Interviewer: Our target is CtsR, a transcriptional regulator from Bacillota that represses heat-shock genes. The site poses an awkward chemical problem: greasy patches sit right beside both positive and negative charges, so a binder has to bury oil and match charge at once. Here are the two chains we start from.
Target, CtsR: MANISQLIEHYIKKLLQDSPYGYVELQRNELAARFRCVPSQINYVLSTRFTADNGYVVESRRGGGGYIRIVKIPLDQQGDPAVQIYRLVGEEIDQAQAEKIIKRLAEEEFITAREARIFKAVMDRNTLRLDLPWRDRLRAQLLRAMLGAVLREK
Starting binder, a 68-residue minibinder: MDELYKDLKPLRKNKKKRLYRIQAVLHFERTGDLTGYFQVFPYFDKEEQKILKKAFDKALKELKKERQ

In silico complex, binder last:
């Protein structure tokens, strides 16, 4: 038989598994009532089982109900932030979104102002001159290639 | 969303943290959810985490108001 801490842990993990957003928001007193335990036992489970070392983020929120927020972070998404930015371009990106990425890279000095002007010129709809969705697909492909060249060490 | 990026300016201590800022903000801008925030949160110290939490809580509340 599982003890009460194991039951609480499994319940939270199932809620996370079923969540479409990758996180859950719960109230401690609702958990305590559900498992018929004191809130300090909920805190114990959160502090020992749902830690950053185990790949979780737990935070308390104020206002709006006084709830806690719990997230499981997949191990493959704990990698280099440059890789994550590369993935955020996705398979299609429009001109405004691409230019925002380029702007932030230039502001943070990952690319020069000259490089930013070149990237924007390549991303322009008047340069690509394709119908949707092909234009946004090509734009995403080109931007990912540029990010690979700029952000990865070779 | 530019306000969120500005609220995180104190977190640009080094190259890796500047990239984490971009990652988290871009993810929120593209999806409207906190996945990117959670992905970067453990890589900041406790004081930096307070800045992150405050900024993203504010941005999320404003996004929910606009959707109502």
């Amino acid at each position: 038989m599982a003890n009460i801490s194991q039951l609480i842990e499994h319940y939270i993990k199932k809620l996370l598994q079923d969540s479409p957003y990758g996180y859950v928001e719960l109230q401690r007193n609702e958990l305590a009532a559900r498992f018929r335990c004191v809130p300090s036992q909920i805190n114990y489970v959160l502090s020992t089982r749902f830690t950053a070392d185990n790949g979780y983020v737990v935070e308390s929120r104020r206002g709006g109900g006084g709830y806690i927020r719990i997230v499981k972070i997949p191990l493959d998404q704990q990698g280099d932030p440059a890789v994550q930015i590369y993935r955020l371009v996705g398979e299609e990106i429009d001109q405004a979104q691409a230019e925002k990425i380029i702007k932030r890279l230039a502001e943070e000095e990952f690319i020069t102002a000259r490089e930013a002007r070149i990237f924007k010129a390549v991303m322009d709809r008047n340069t690509l001159r394709l119908d949707l969705p092909w234009r946004d697909r090509l734009r995403a492909q080109l931007l990912r290639a540029m990010l690979g060249a700029v952000l990865r060490e070779k | 969303m530019d306000e969120l990026y500005k609220d995180l300016k104190p977190l640009r201590k080094n190259k890796k943290k500047r990239l984490y800022r971009i990652q988290a903000v871009l993810h929120f801008e593209r999806t409207g959810d906190l996945t990117g925030y959670f992905q970067v949160f453990p890589y900041f110290d406790k004081e930096e985490q307070k800045i992150l939490k405050k900024a993203f809580d504010k941005a999320l509340k404003e996004l929910k108001k606009e959707r109502q």

Designer: On the target, a helix carries Arg104 and Glu108, with Ile101 and Phe110 close by. A strand region offers Val57, Glu59, Arg69 and Val71, next to a loop with Tyr23. The binder's helix 2 faces the first region and its helix 3 the second. Everything here, poses and effects alike, is computed; nobody has measured whether any of these designs binds.

Interviewer: Start with the mutant K15E/P42V/K61R. In the starting design, Lys15 on helix 2 packs on the target's Phe110, Pro42 on helix 3 packs on the target's Val57, and Lys61 on helix 4 has no steady contact. Does this help or harm binding?

Designer: It harms it, by prediction, so the starting design remains the current lead. The model settles on no reliable pose, so there are no new contacts to read. One plausible cost is Glu15, which brings a negative charge near the target's Glu108 and Glu109.

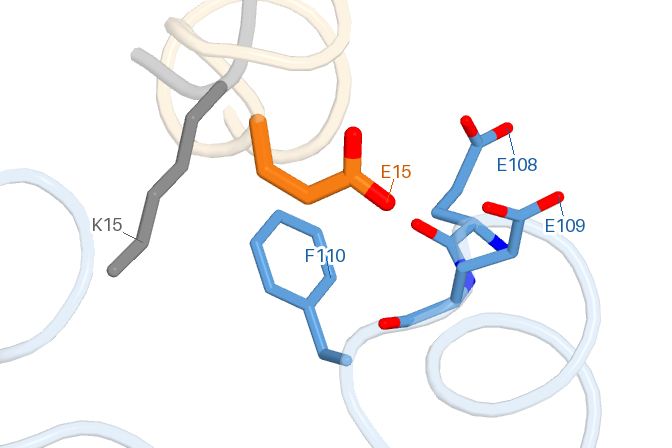
K15E laid onto the earlier design's pose, with the old side chain in gray, the new one in orange and the target's Glu108, Glu109 and Phe110 in blue. Dashes in these pictures mark polar contacts in a single prediction; some don't hold up in repeat predictions, and the text doesn't count them.

Interviewer: Next is R18K/F41R. Arg18 on helix 2 packs on the target's Glu108 and Phe110 and forms a salt bridge with Glu108, plus a hydrogen bond to its backbone. Phe41 on helix 3 packs on the target's Val57. What happens to binding?

Designer: It is predicted to get weaker, and the lead stands. The pose is again too uncertain to show what Lys18 and Arg41 touch. Lysine keeps the positive charge at 18, so the likelier loss is Phe41's greasy ring against Val57, though the pair isn't separated.

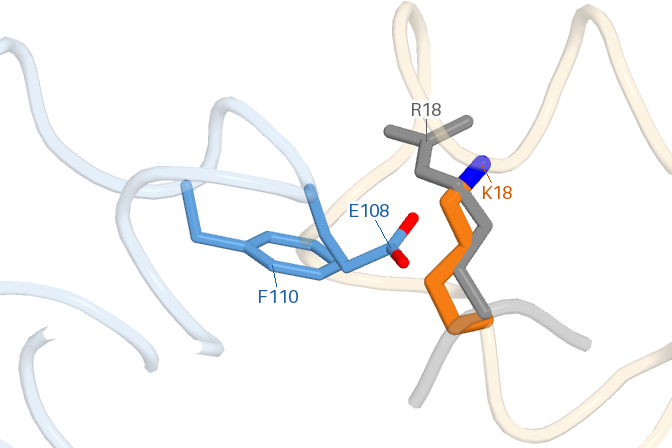
R18K laid onto the earlier design's pose, beside the target's Glu108 and Phe110.

Interviewer: Now L19M/R21V/T35L. Leu19 on helix 2 packs on the target's Pro81 and Phe110, and Arg21 has a salt bridge with the target's Glu108. Thr35 on helix 3 only grazes Tyr21 and Gln77. What is the impact on binding strength?

Designer: Predicted binding strength increases, and this mutant becomes the current lead. Met19 keeps both contacts and adds the target's Ile85. Val21 touches nothing steadily, and Leu35 just brushes Ile73. Met19's extra greasy contact may contribute, but the three mutations arrive together.

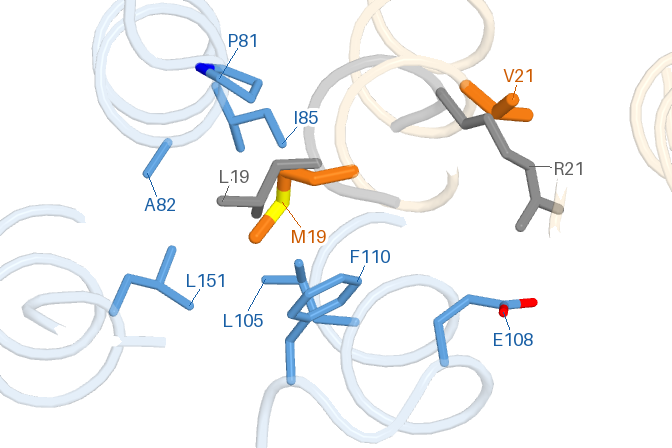
L19M and R21V, with the target's Pro81, Ala82, Ile85, Leu105, Glu108, Phe110 and Leu151.

Interviewer: On that lead, take R30M/Y37D. Arg30 on helix 2 hydrogen-bonds to the target's backbone at Leu88, Val89 and Glu92 and packs on Ile93. Tyr37 on helix 3 packs on and hydrogen-bonds to the target's Glu59. Is this a worse binder than the current lead?

Designer: Yes, far worse by prediction, so it's dropped. No trustworthy pose emerges. Met30 cannot replace arginine's side-chain hydrogen bonds, and Asp37 would set a negative charge against Glu59; either could be responsible.

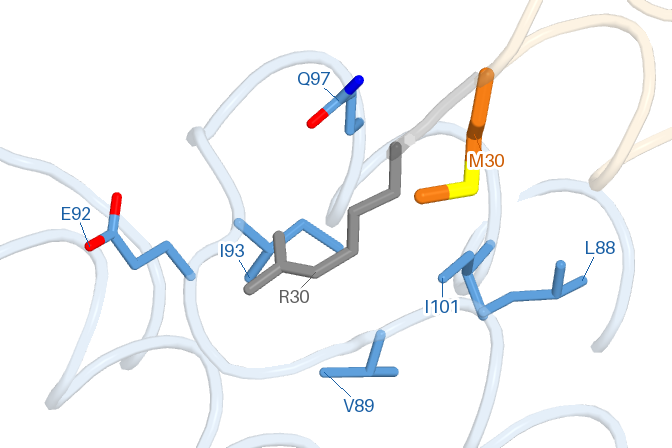
R30M, with the target's Leu88, Val89, Glu92, Ile93, Gln97 and Ile101.

Interviewer: Then L34F/F38I. Leu34, in the loop before helix 3, lightly touches the target's Tyr23 and Arg69. Phe38 packs on the target's Tyr23, Arg69 and Val71. How does the bound state respond?

Designer: It is destabilised, according to the model, and the lead is unchanged. The new side chains have no dependable placement. Both remain hydrophobic, so lost greasiness doesn't explain the result, and the contacts offer no better answer.

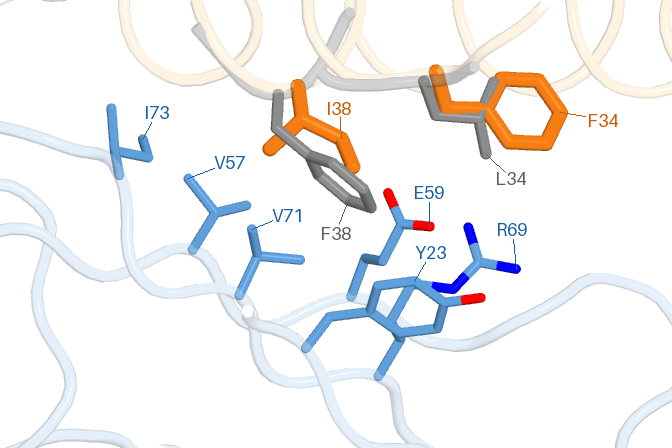
F38I and L34F, with the target's Tyr23, Val57, Glu59, Arg69, Val71 and Ile73.

Interviewer: F38M/K53E keeps us at Phe38, with its packing on the target's Tyr23, Arg69 and Val71. Lys53 on helix 4 packs on the target's Glu59 and Arg61, but sits near the like charge of Arg69. Would this mutant hold the target more firmly?

Designer: No, less firmly, by prediction; the lead stays. Met38 packs on Val57, Glu59, Arg69 and Val71, but not Tyr23, while Glu53 has no steady contact. The pose shifts, and Met19 loses Pro81 and Ile85. A negative side chain at 53 probably suits nearby Glu59 poorly.

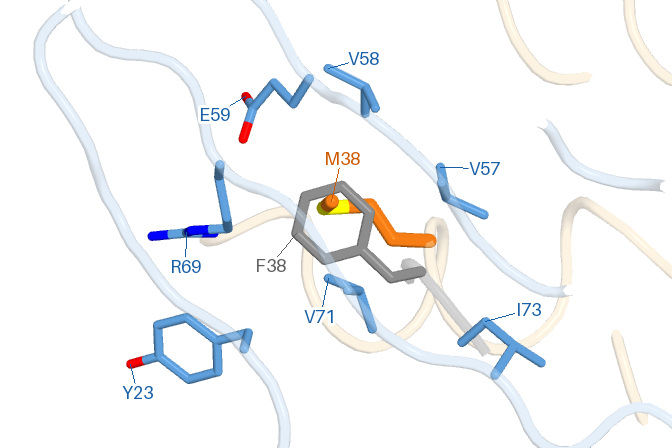
F38M, with the target's Tyr23, Val57, Val58, Glu59, Arg69, Val71 and Ile73.

Interviewer: L26S/H27Y/D57E is next. On helix 2, Leu26 packs on the target's Lys100, Ile101 and Arg104, and His27 packs on Leu88. Asp57 on helix 4 has a salt bridge with the target's Arg69. Help or harm?

Designer: Neither, really: predicted binding is about the same, and the mutant isn't carried forward. Ser26 keeps Ile101, Tyr27 merely grazes Arg87, and Glu57 has no steady contact. The pose moves, and Asp33 picks up a salt bridge with Arg69, which may offset the one lost at 57.

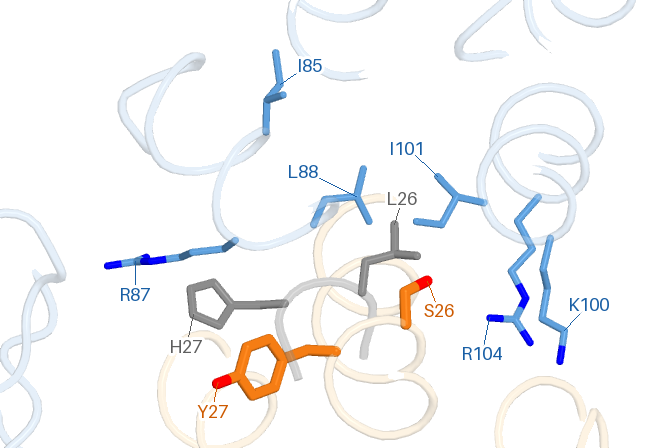
L26S and H27Y, with the target's Ile85, Arg87, Leu88, Lys100, Ile101 and Arg104.

Interviewer: Now R18K/E29I/L35I. Arg18 packs on the target's Glu108 and Phe110, with a salt bridge to Glu108. Glu29, also on helix 2, packs on Lys100 and has a salt bridge with Arg104. Leu35 barely meets Ile73. What happens to binding?

Designer: The prediction is weaker binding, so the lead holds. Lys18 preserves all of Arg18's listed contacts. Ile29 still packs on Lys100 but loses the salt bridge, a likely cost beside Arg104. Ile35 gains Tyr23, Arg69 and Val71, yet Tyr37 loses Glu59.

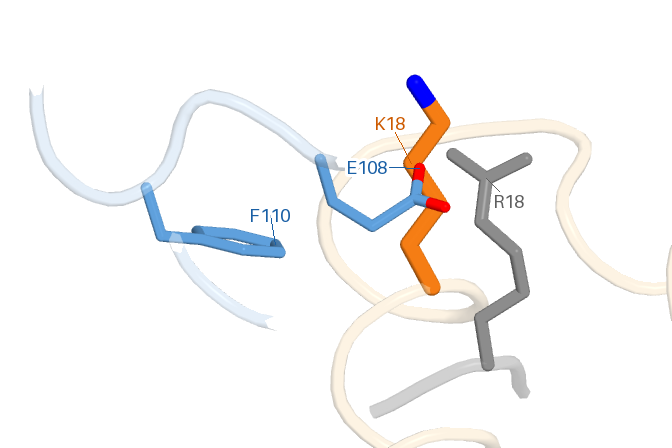
R18K, with the target's Glu108 and Phe110.

Interviewer: R18K/L26K/Q39H leaves Arg18's contacts as you just described them at the outset. Leu26 packs on the target's Lys100, Ile101 and Arg104. Gln39 on helix 3 packs on Ile73 and hydrogen-bonds to Gln77. What is the impact on binding strength?

Designer: Predicted binding strength decreases, and by a lot; the lead is kept. The model gives no firm pose. Lys26 would put a positive charge beside Lys100 and Arg104, which looks like the clearest problem of the three.

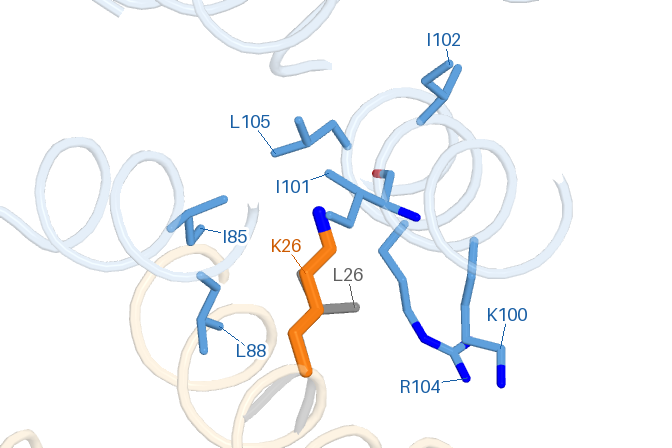
L26K laid onto the earlier design's pose, with the target's Ile85, Leu88, Lys100, Ile101, Ile102, Arg104 and Leu105.

Interviewer: Consider K15I/R30K/L35R. Lys15 packs on the target's Phe110. Arg30 hydrogen-bonds to the backbone at Leu88, Val89 and Glu92 and packs on Ile93. Leu35 just reaches Ile73. Does it bind worse than the current lead?

Designer: Yes, much worse in the predictions, and the lead is untouched. The new contacts can't be read with any confidence. Lysine keeps the charge at 30 but has fewer hydrogen-bonding groups than arginine, which may matter here; the other two mutations could share the blame.

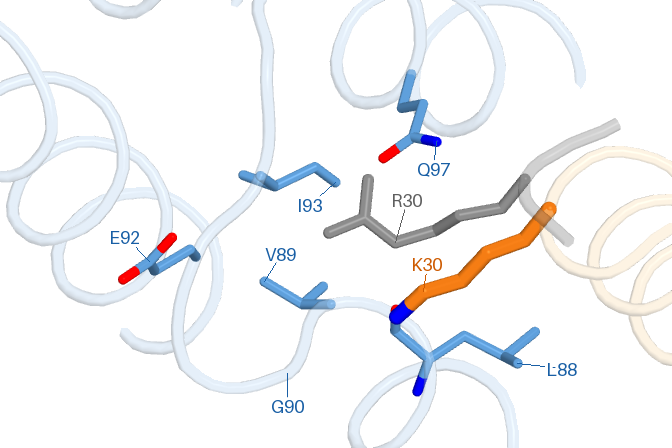
R30K, with the target's Leu88, Val89, Gly90, Glu92, Ile93 and Gln97.

Interviewer: R12Y/Y37E, then. Arg12, in the loop before helix 2, has a salt bridge with the target's Glu108. Tyr37 packs on and hydrogen-bonds to the target's Glu59. What does this do to the bound state?

Designer: The model has it destabilised, so the lead carries on. There's no dependable pose to inspect. Tyr12 gives up the charge opposite Glu108, and Glu37 faces Glu59 with a like charge; both changes run against the local electrostatics.

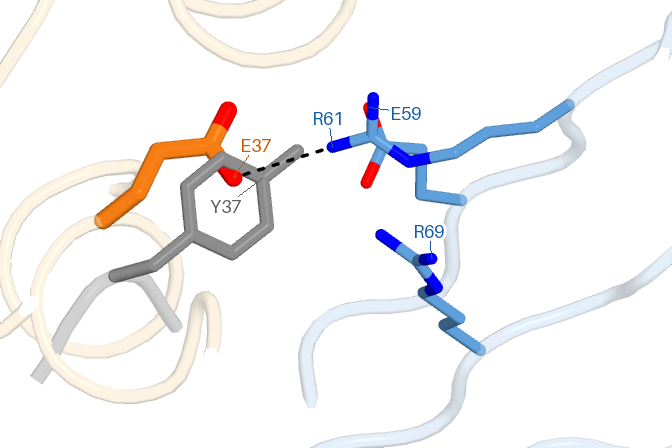
Y37E, with the target's Glu59, Arg61 and Arg69.

Interviewer: Next, R12H/L26F/D57L. Arg12 pairs with the target's Glu108 and Asp57 with its Arg69, both through salt bridges. Leu26 packs on Lys100, Ile101 and Arg104. Would this mutant grip more firmly?

Designer: No, far less firmly by prediction, and the lead remains. The pose is unresolved. Histidine is mostly uncharged at neutral pH and leucine always is, so weakened charge pairing is a reasonable suspect, though Phe26 can't be cleared.

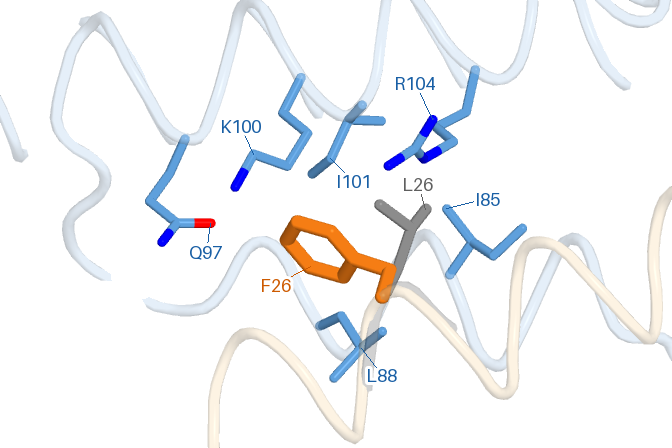
L26F laid onto the earlier design's pose, with the target's Ile85, Leu88, Gln97, Lys100, Ile101 and Arg104.

Interviewer: L26S/F38L changes the same Leu26, with its Lys100, Ile101 and Arg104 packing, along with Phe38, which packs on the target's Tyr23, Arg69 and Val71. Does it help or harm?

Designer: It helps, by prediction, and becomes the current lead, adding to Met19, Val21 and Leu35. Ser26 keeps Ile101 and gains a hydrogen bond to Arg104. Leu38 packs on Tyr23, Glu59 and Arg69. A polar side chain plausibly suits the charged edge around 26, but the two mutations aren't separated.

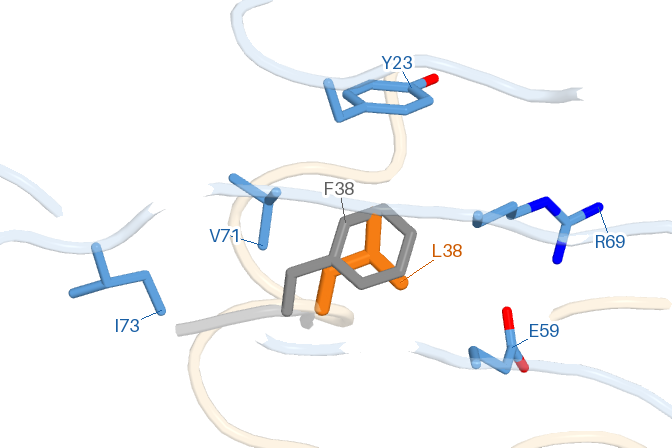
F38L, with the target's Tyr23, Glu59, Arg69, Val71 and Ile73.

Interviewer: On this new lead, V25I/Q39L. Val25 on helix 2 barely reaches the target's Arg104. Gln39 packs on Ile73 and Arg87 and hydrogen-bonds to Arg87. What happens to binding?

Designer: It weakens in the predictions, so the lead doesn't change. Ile25 is as marginal as Val25 was. Leu39 keeps Ile73 and Arg87 and adds Val71, but it can't hydrogen-bond through its side chain, and that loss may outweigh the extra packing.

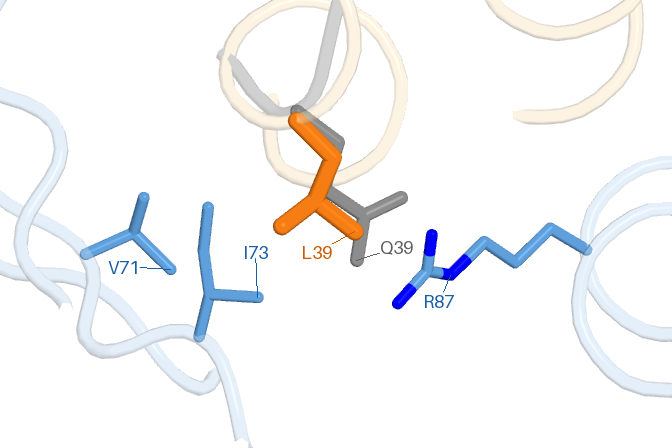
Q39L, with the target's Val71, Ile73 and Arg87.

Interviewer: R18K/F41R/Q49R, now. Arg18 has its packing on Glu108 and Phe110 and its salt bridge to Glu108. In this lead Phe41 packs on the target's Glu59, and Gln49 on helix 4 has no steady contact. How is binding strength affected?

Designer: Predicted binding strength increases, and this is the new current lead. Lys18 retains Arg18's contacts. Arg41 still packs on Glu59 and adds a salt bridge to it, the likeliest gain, while Arg49 touches nothing steadily. R18K/F41R lost ground in the starting design, where Phe41 packed on Val57 instead, so context may matter.

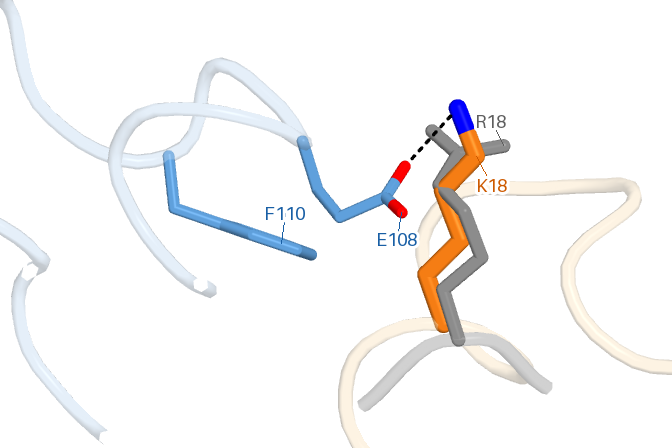
R18K, with the target's Glu108 and Phe110.

Interviewer: From there, M1T/M19E/L34A. Met1 barely touches the target's Lys100. Met19 packs on Leu105 and Phe110. Leu34 packs on Tyr23 and Arg69, and its backbone hydrogen-bonds to Tyr23. Is this worse than the current lead?

Designer: Yes, far worse, the model predicts; the lead stays put. No clear pose is found. Glu19 would bring a charge to the greasy surface of Leu105 and Phe110, a likely penalty, and Ala34 also offers less to pack.

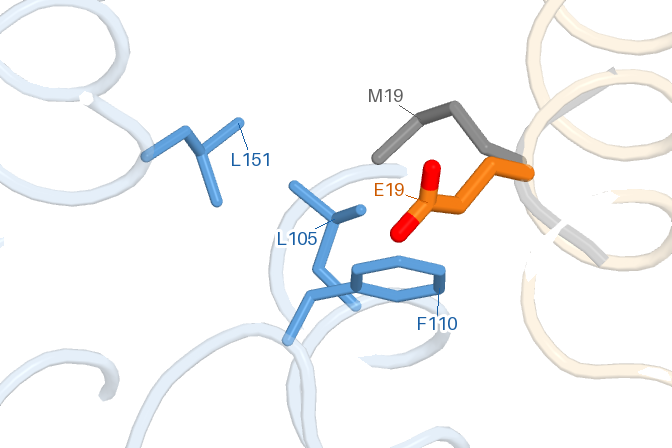
M19E laid onto the earlier design's pose, with the target's Leu105, Phe110 and Leu151.

Interviewer: Y20K/E29M/D33A is next. Tyr20 on helix 2 skims the target's Gln84, Glu29 has its salt bridge with Arg104, and Asp33, in the loop before helix 3, packs on Tyr23. What becomes of the bound state?

Designer: It is strongly destabilised, by prediction, and the lead survives. Where the new side chains would sit is unclear. Met29 leaves Arg104 without its charged partner at that position, which is the simplest partial explanation.

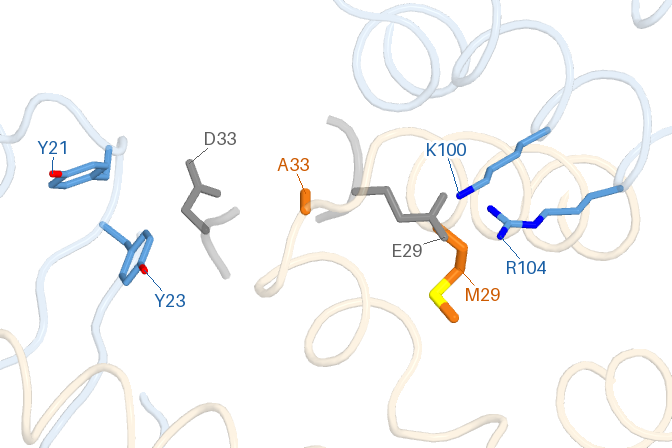
E29M and D33A laid onto the earlier design's pose, with the target's Tyr21, Tyr23, Lys100 and Arg104.

Interviewer: And D2L/S26G/D33E? Asp2, near the binder's start, has a salt bridge with the target's Arg104. Ser26 packs on Ile101, and Asp33 on Tyr23. Would it hold on more firmly?

Designer: No, much less firmly in the predictions, and the lead is retained. The pose can't be trusted. Leu2 removes a negative charge that pairs with Arg104, and Gly26 has no side chain to pack; the mutant doesn't say which matters more.

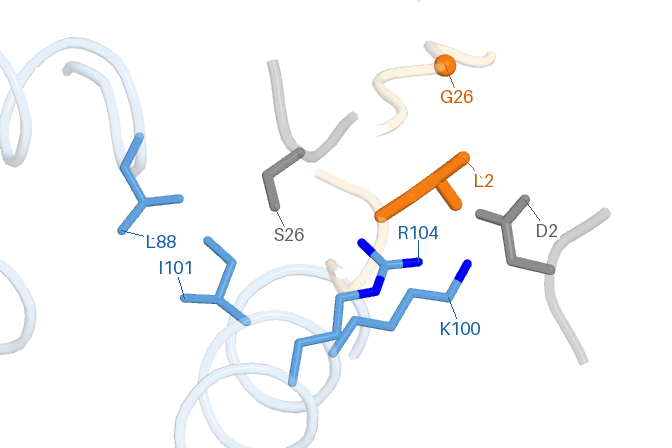
D2L and S26G laid onto the earlier design's pose, with the target's Leu88, Lys100, Ile101 and Arg104.

Interviewer: Then Q23L/E29L. Gln23 on helix 2 packs on the target's Arg87, and Glu29 has the salt bridge with Arg104. Help or harm?

Designer: Harm, and a large one by prediction, so the lead stands. No reliable contacts come with it. Leu29 cannot pair with Arg104, which probably hurts; the share due to Leu23 is unknown.

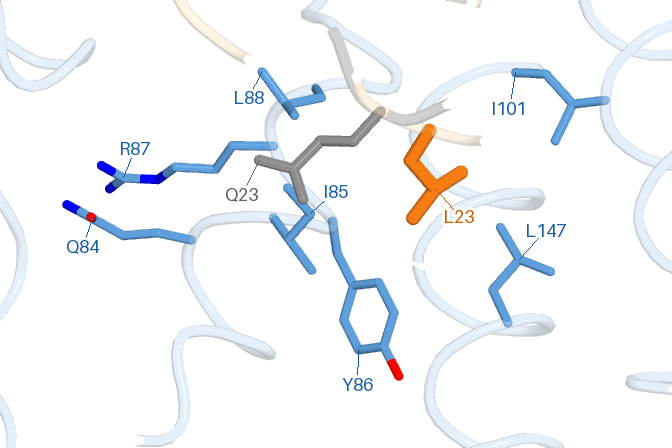
Q23L, with the target's Gln84, Ile85, Tyr86, Arg87, Leu88, Ile101 and Leu147.

Interviewer: That was the last mutant. Which design is the overall best?

Designer: The one with K18 and R41, built on the two earlier gains. It is predicted to bind far better than the starting design, with a confident modelled interface.
Final binder: MDELYKDLKPLRKNKKKKMYVIQAVSHFERTGDLLGYLQVRPYFDKEERKILKKAFDKALKELKKERQ

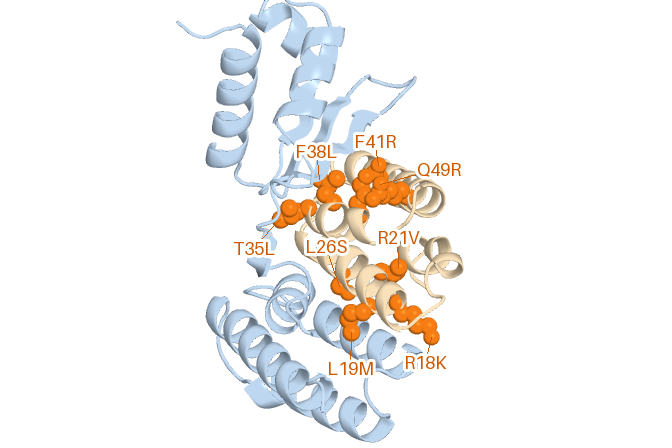
The whole final complex, target in pale blue and binder in pale orange, with the side chains that differ from the start as orange spheres.

Interviewer: So what does this target want from a binder?

Designer: The predictions favor matching each charge. Facing the target's Glu108, they favor positive side chains at 12 and 18, where lysine serves as well as arginine by contacts. Facing Arg104, they favor acids at 2 and 29: every mutant that removes Glu29's charge ranks worse, though always with other mutations alongside.

Interviewer: And the rest of helix 2?

Designer: Keep 19 greasy, for Leu105 and Phe110; Ile22 packs there too, though it is never varied. Keep arginine at 30 for the target's backbone, since neither methionine nor lysine fares well there. At 26, small and polar serine is compatible with good binding, while lysine invites repulsion from Lys100 and Arg104.

Interviewer: And helix 3?

Designer: Tyr37 suits Glu59, and acids there are best avoided. Arg41 can add a salt bridge to Glu59, at least in the later lead. Leucine at 38 works against Tyr23 and Arg69, whereas isoleucine and methionine appear only in losing mutants. Gln39 seems better polar than greasy. Position 57 is less settled: glutamate comes out neutral in company, while leucine appears in a poor mutant. Most of these mutations travel in groups, so treat each lesson as a lead to test singly, not a rule.